Student: The target is a ModE family transcriptional regulator from Thiomicrospira: MNLQQKLPGEVLSDSIRGRVWLMAPNGESYFGKGRILLLERIAECGSISQAAKSMNMSYKKAWRLVDEMNQAAAEPLVVSEAGGRQGGGTRITPAAERVIAQYHQLHAALLAFCAEQERILARQDTADGSSE

The starting nanobody, numbered sequentially like the target, is: EVQLVESGGGLVQAGGSLRLSCAASGFTISGKDAYWYRQAPGKEREWVAAIYLLGSTLYADSVKGRFTISRDNSKNTVYLQMNSLKPEDTAVYYCNVEKYLGIDEYEEYWGQGTQVTVSS

In silico complex, binder last:
């Protein structure tokens, strides 16, 4: 296991890093941390445009990602609401709230798993070093 | 220039409490996920707590029920309230924030850490 990054002040360590995605049933789309963050920013801002700006992302790219997520999910994750005189707003749905929560649980489990594997590898390195 | 600076560590007796702060400068913590990690002498770094953009929180099993992560966007600061401290909580505590630059790129920011020592 070889990590390319370390905490400030640490010796290059045995730290394990990982990323996790949720795949759509069709296998062509995924939800990674970046897309989950986009959903959260849409919920906070009420606007795809403002969410995109907050992520240094073009509006066109943000809209494409929202469309992809809505097509991949069993239920729409992001919906527009008709507005009267000022136009409509954008919100996330209860389905999106569930996906966000599921991803956070999975991500926290990954963080815990990486810590456990670092402990296991540290014990193996100690045993191997004594036999060499 | 981007910095995270942890503070509030110190020596405390078992059963006591401490509140750690992580002040950000050069960027805003609003709209980002934030984390606390810790590293005891001679051991690997471990994740302690997470706070997500919309305010949900998750904790490692070893600290659940005793520690609370929070943030104050107006002060650009993340906190870790540590109650019922045990000698096993002795470690350097690190604040971590991820800033996504679009969907697939991100930067990690780490503080230099603050020492927490829990005496029995």
């Amino acid at each position: 296991m070889n990590l390319q990054q370390k905490l400030p002040g640490e010796v290059l360590s045995d730290s394990i890093r990982g990323r996790v995605w949720l795949m759509a049933p069709n296998g062509e789309s995924y939800f990674g941390k970046g897309r989950i963050l986009l959903l959260e920013r849409i919920a906070e801002c009420g606007s795809i445009s403002q969410a995109a700006k907050s992520m240094n992302m073009s509006y066109k790219k943000a809209w494409r990602l929202v469309d992809e997520m809505n097509q991949a999910a069993a239920e729409p994750l992001v919906v527009s609401e008709a507005g009267g005189r000022q136009g409509g707003g954008t919100r996330i749905t209860p389905a999106a709230e569930r996906v966000i929560a599921q991803y956070h649980q999975l991500h926290a489990a990954l963080l815990a798993f990486c810590a456990e594997q670092e402990r296991i590898l540290a014990r193996q390195d100690t045993a191997d070093g004594s036999s060499e | 220039e981007v910095q995270l600076v942890e503070s509030g560590g110190g020596l405390v007796q078992a059963g006591g409490s401490l509140r750690l702060s992580c002040a950000a400068s050069g960027f805003t913590i609003s709209g980002k996920d934030a984390y606390w990690y810790r590293q005891a002498p001679g051991k690997e770094r471990e994740w302690v707590a997470a706070i997500y953009l919309l305010g949900s929180t998750l904790y490692a099993d070893s600290v659940k029920g005793r520690f609370t992560i929070s943030r104050d966007n107006s002060k650009n600061t993340v906190y870790l309230q540590m109650n019922s401290l045990k000698p096993e909580d002795t470690a350097v505590y690190y604040c971590n924030v991820e800033k996504y630059l679009g969907i697939d790129e991100y930067e990690e920011y780490w503080g230099q850490g603050t020492q927490v020592t829990v005496s029995s």

Tutor: Every structure and outcome here comes from computation, with no assay behind it.

Student: Binder S56, in CDR2, only grazes target H104. What would you expect S56→A to do to the strength of binding?

Tutor: Probably strengthen it, the predictions say, so this mutant becomes the template. Alanine still just grazes H104, and binder W110 loses its packing on target L7 and P8. The serine hydroxyl seems dispensable, but the contacts don't explain the gain.

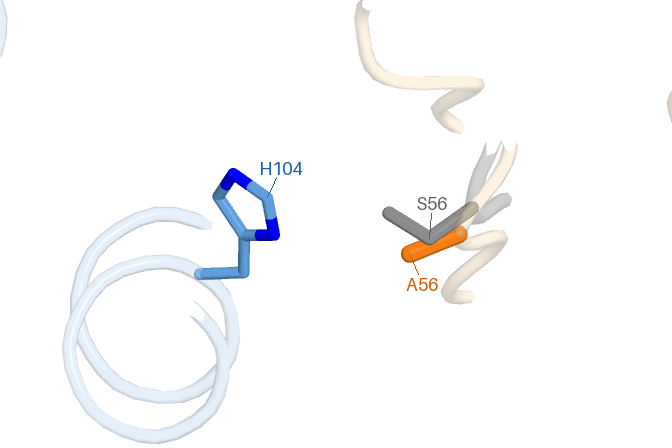
S56→A beside target H104, with the old side chain gray, the new one orange and target residues blue. Throughout, dashed lines are the polar contacts of just the one model drawn; the description keeps to bonds found in a majority of the models.

Student: Binder L101, in CDR3, brushes target M55. Is it true that L101→N would leave binding unaffected?

Tutor: No, predicted binding rises, and the edit joins the template. Asparagine lightly touches target M55 and N56, while binder I103 loses contact with target M57. A polar side chain may suit a position with so little to bury, though no new bond accounts for the improvement.

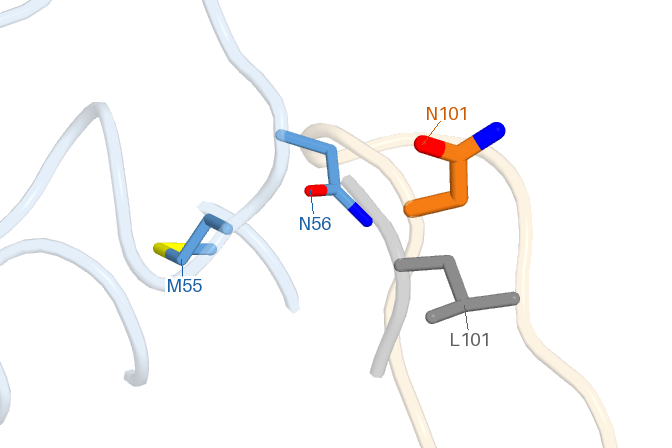
L101→N with target M55 and N56.

Student: Binder I103, also in CDR3, rests against target G34, R35 and L65. How would you describe the impact of I103→R?

Tutor: Strongly negative, as modelled. Arginine finds no steady partner, the nanobody shifts, and binder G102 loses its backbone hydrogen bond to target M55. A long, positive side chain probably fits poorly between a leucine and another arginine.

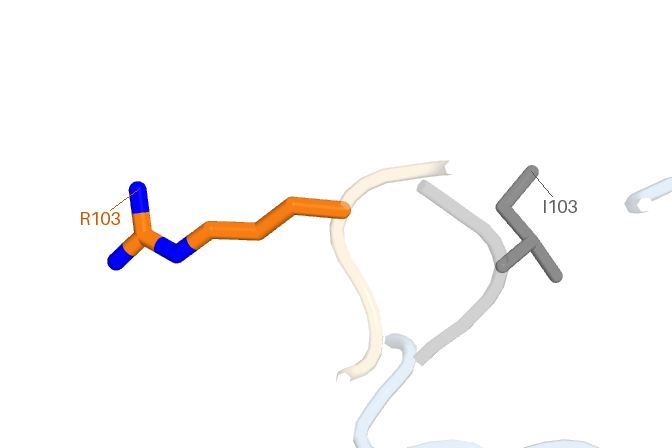
I103→R, with the old binder laid onto the new pose and no target residue close enough to draw.

Student: What would you expect from G102→P, at the glycine that makes that backbone bond to target M55?

Tutor: Much weaker predicted binding, with no reliable placement of the mutant. Proline has no backbone NH to donate and restricts the loop's shape, and either could disrupt the pairing with M55.

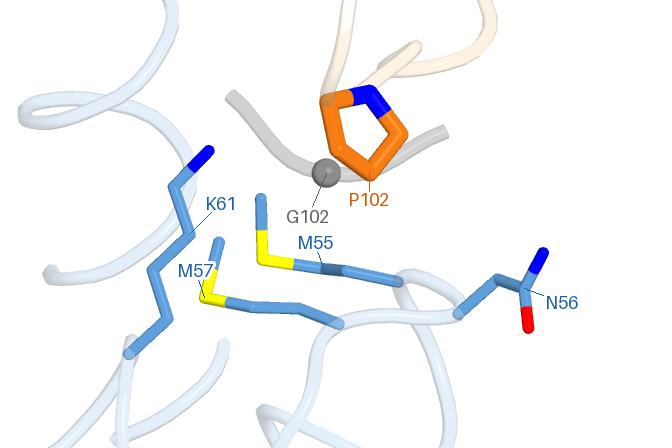
G102→P with target M55, N56, M57 and K61.

Student: Binder Y52, in CDR2, lies against target H104 and hydrogen-bonds to H107. Would Y52→I leave binding unaffected?

Tutor: No, computed binding drops sharply, and the docking becomes uncertain. Isoleucine has neither the flat ring nor the hydroxyl, so it presumably cannot serve both histidines.

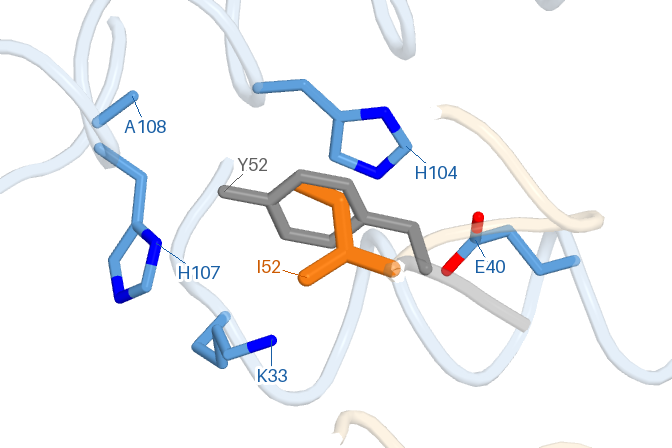
Y52→I laid onto the template's pose, with target residues including H104 and H107.

Student: Binder Y100, in CDR3, packs against target K33, G34 and L37. How would you describe the impact of Y100→R?

Tutor: Very negative in the predictions. Arginine keeps the contacts with K33 and L37 but loses G34 and brings its charge near target R19. Farther away, binder E46 loses a salt bridge to target R119. This already positive patch likely prefers a neutral ring.

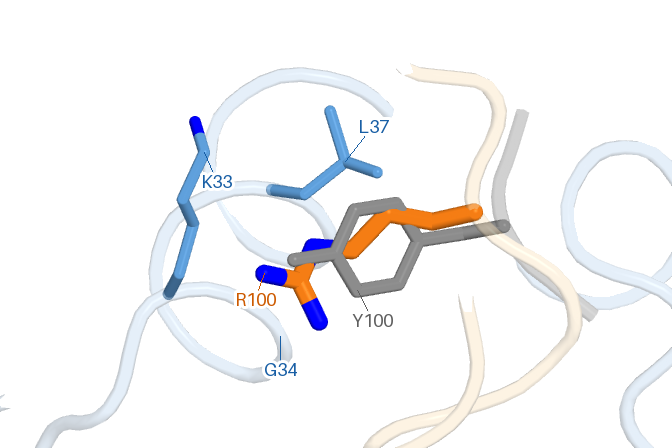
Y100→R with target K33, G34 and L37.

Student: Binder Y106, in CDR3, hardly reaches target M1. What would you expect Y106→T to do?

Tutor: Weaken binding a great deal, according to the model. Threonine makes the same faint contact, so the interface offers no explanation. The tyrosine might support the shape of CDR3, but that is a guess.

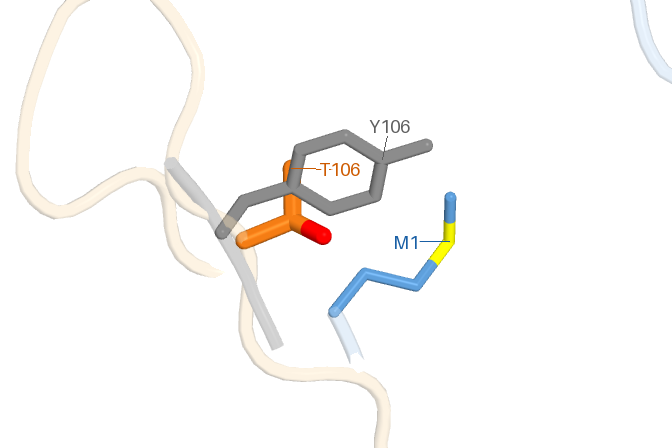
Y106→T near target M1.

Student: Is it true that Y52→H, replacing the tyrosine against target H104 and H107, would leave binding unaffected?

Tutor: No, predicted binding falls steeply, with no trustworthy pose. Histidine is aromatic and can hydrogen-bond, but it is shorter and may not reach where the hydroxyl does.

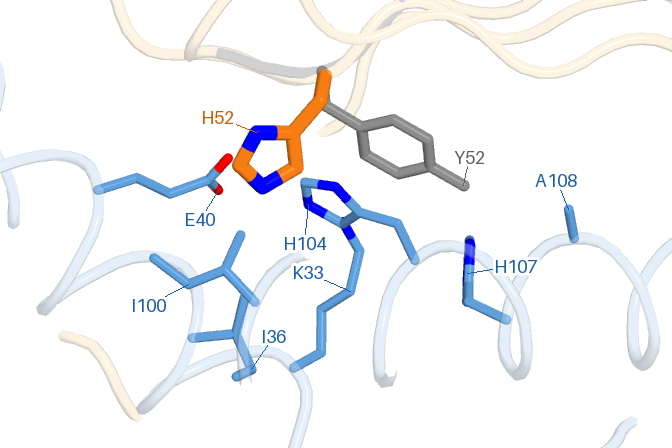
Y52→H laid onto the template's pose, with target residues including E40, H104 and H107.

Student: Binder G31, in CDR1, skims target L37, R41 and E44. How would you describe the impact of G31→N?

Tutor: Negligible, the predictions suggest, so the template keeps glycine. Asparagine leans on R41 and makes a backbone hydrogen bond to it, but binder K32 also comes near that arginine. The new contacts and the repulsion may cancel.

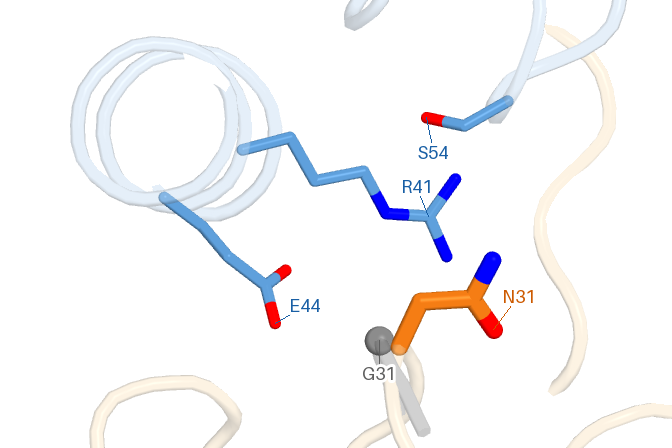
G31→N with target R41, E44 and S54.

Student: The template's N101 lightly touches target M55 and N56. What would you expect from N101→T?

Tutor: Weaker predicted binding. Threonine touches the same pair just as lightly, although the pose shifts. Since asparagine outdoes both leucine and threonine, polarity alone is not the explanation. It may better accommodate the loop's backbone shape.

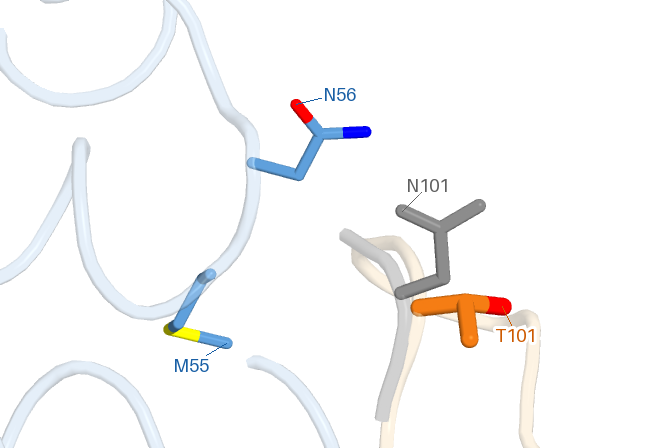
N101→T with target M55 and N56.

Student: Would Y52→R, again at the ring that meets target H104 and H107, leave binding unaffected?

Tutor: No, modelled binding is far weaker, and no dependable pose emerges. Arginine has reach and hydrogen-bond donors, but it is flexible and charged, probably a poor substitute for a rigid ring near target K33.

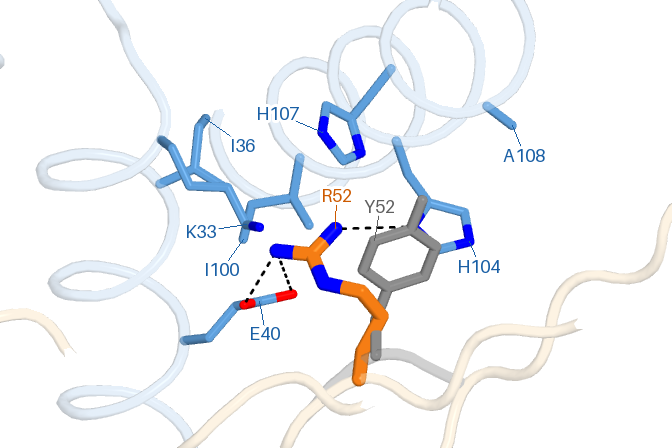
Y52→R laid onto the template's pose, with target residues including K33, H104 and H107.

Student: Binder E108, in CDR3, forms a salt bridge with target R17. How would you describe the impact of E108→H?

Tutor: Heavily negative, by prediction. Histidine holds no steady contact, the pose moves, and the backbone bond from binder G102 to target M55 disappears. The charge pair may help anchor the whole loop.

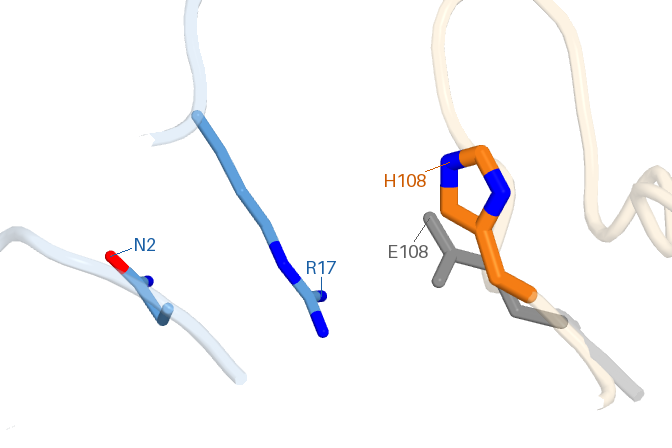
E108→H with target N2 and R17.

Student: Binder Y35, in CDR1, hydrogen-bonds to target K33 and packs against H107 and L111. What would you expect Y35→D to do?

Tutor: Greatly weaken computed binding. Aspartate only brushes L111 and forms no salt bridge with K33. It is probably too short, and too polar for the leucine surface. New bonds from binder E98 and Y100 to target R19 do not compensate.

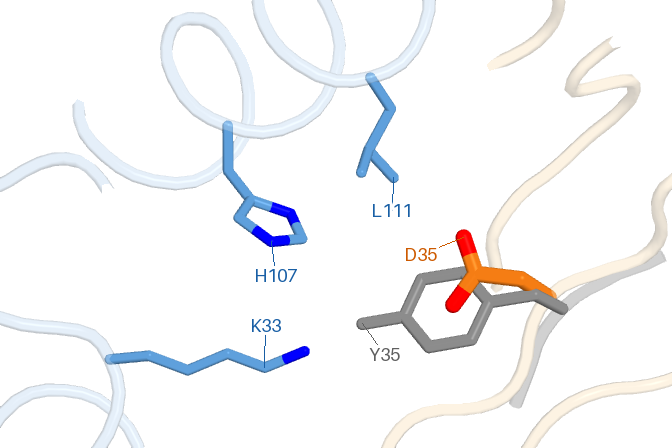
Y35→D with target K33, H107 and L111.

Student: Is it true that E108→I, replacing the salt-bridge partner of target R17, would leave binding unaffected?

Tutor: No, predicted binding drops. Isoleucine settles against target Q4 and K6, with a backbone hydrogen bond to Q4, while binder Y35 loses its hold on target K33 and H107. The new contacts may cushion the loss, which is smaller than with histidine, but both mutants point to a preference for the negative charge.

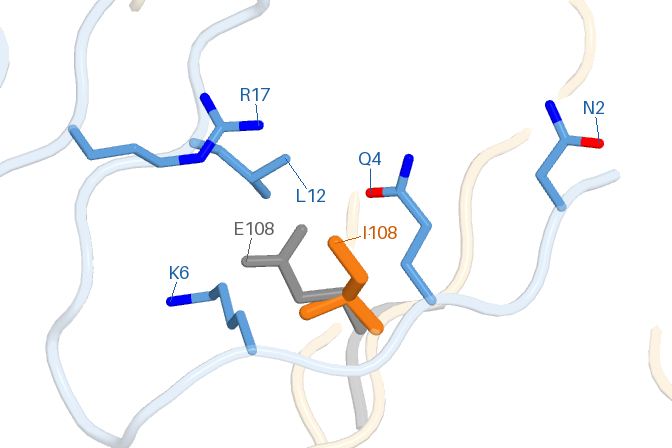
E108→I with target N2, Q4, K6, L12 and R17.

Student: How would you describe the impact of Y52→F, given the tyrosine's packing on target H104 and bond to H107?

Tutor: Severely negative, as computed. Phenylalanine still lies against H104, but the hydrogen bond is gone, and binder W47 loses contact with target A112. Only the hydroxyl has been removed, so it appears essential. The histidine and arginine mutants suggest it must also be held in just the right place.

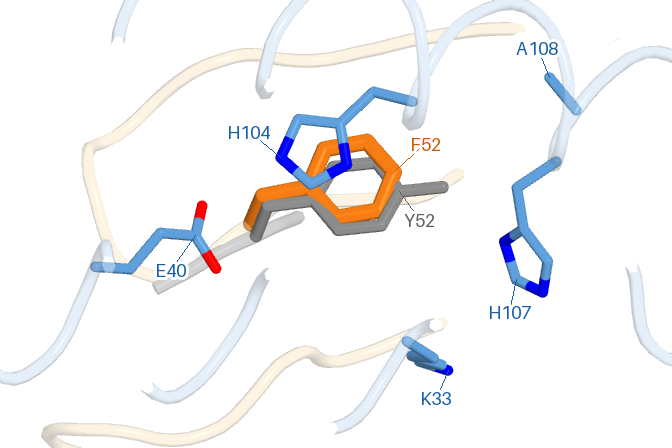
Y52→F with target residues including H104, H107 and A108.

Student: Binder D33, in CDR1, makes a salt bridge with target K33 and sits near target E40. What would you expect from D33→W?

Tutor: Stronger predicted binding, so it enters the template. Tryptophan packs against target K33, I36, L37, E40, Y103, H104 and H107, and hydrogen-bonds to E40. The salt bridge goes, as does binder Y35's bond to K33, but binder E98 still pairs with that lysine. Filling this hollow and relieving the repulsion with E40 likely outweigh the losses.

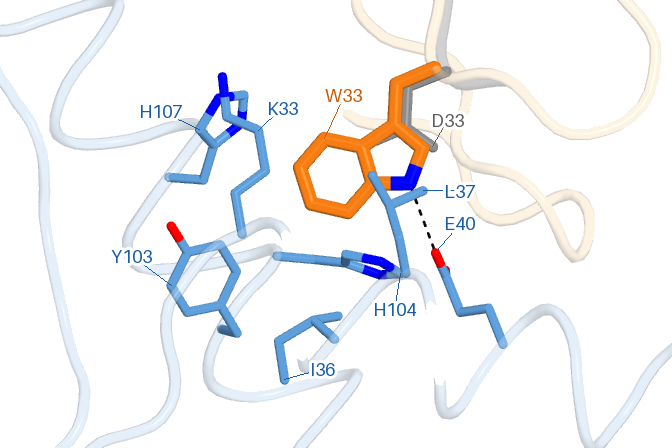
D33→W with target K33, I36, L37, E40, Y103, H104 and H107.

Student: Which design comes out best overall?

Tutor: The one carrying D33→W/S56→A/L101→N. It is predicted to bind far better than the start, with a confidently modelled interface. Its sequence is: EVQLVESGGGLVQAGGSLRLSCAASGFTISGKWAYWYRQAPGKEREWVAAIYLLGATLYADSVKGRFTISRDNSKNTVYLQMNSLKPEDTAVYYCNVEKYNGIDEYEEYWGQGTQVTVSS

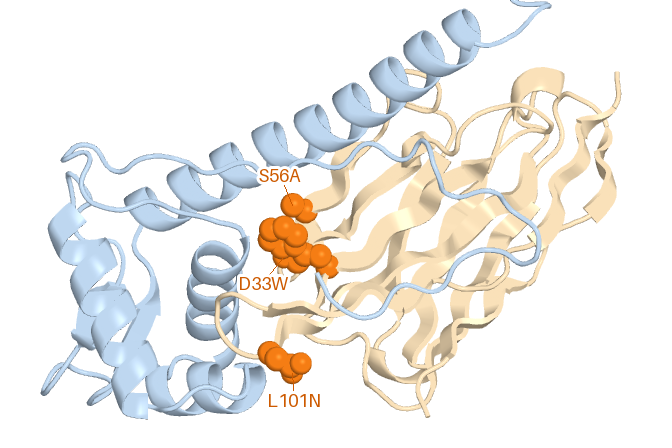
The final complex, target pale blue and binder pale orange, with side chains that differ from the start as orange spheres.

Student: What does this target want from a binder?

Tutor: The predictions favor aromatic side chains against its helices: tryptophan at binder position 33 between target L37, E40 and H107, tyrosine at 52 with its hydroxyl on target H107, tyrosine at 35 on target L111, and tyrosine at 100 on target L37. In CDR3, they favor glycine at 102 for backbone pairing with target M55, isoleucine at 103 against target L65, and glutamate at 108 for target R17.

Alanine at binder 56, asparagine at 101 and tyrosine at 106 are also preferred, for reasons the contacts leave open. Binder W47, L53, L54 and L58 add nonpolar packing, and E46 and E98 add salt bridges, though none is tested by an edit.

The predictions argue against arginine at binder 52, 100 or 103, proline at 102, aspartate at 35, and even conservative changes to Y52.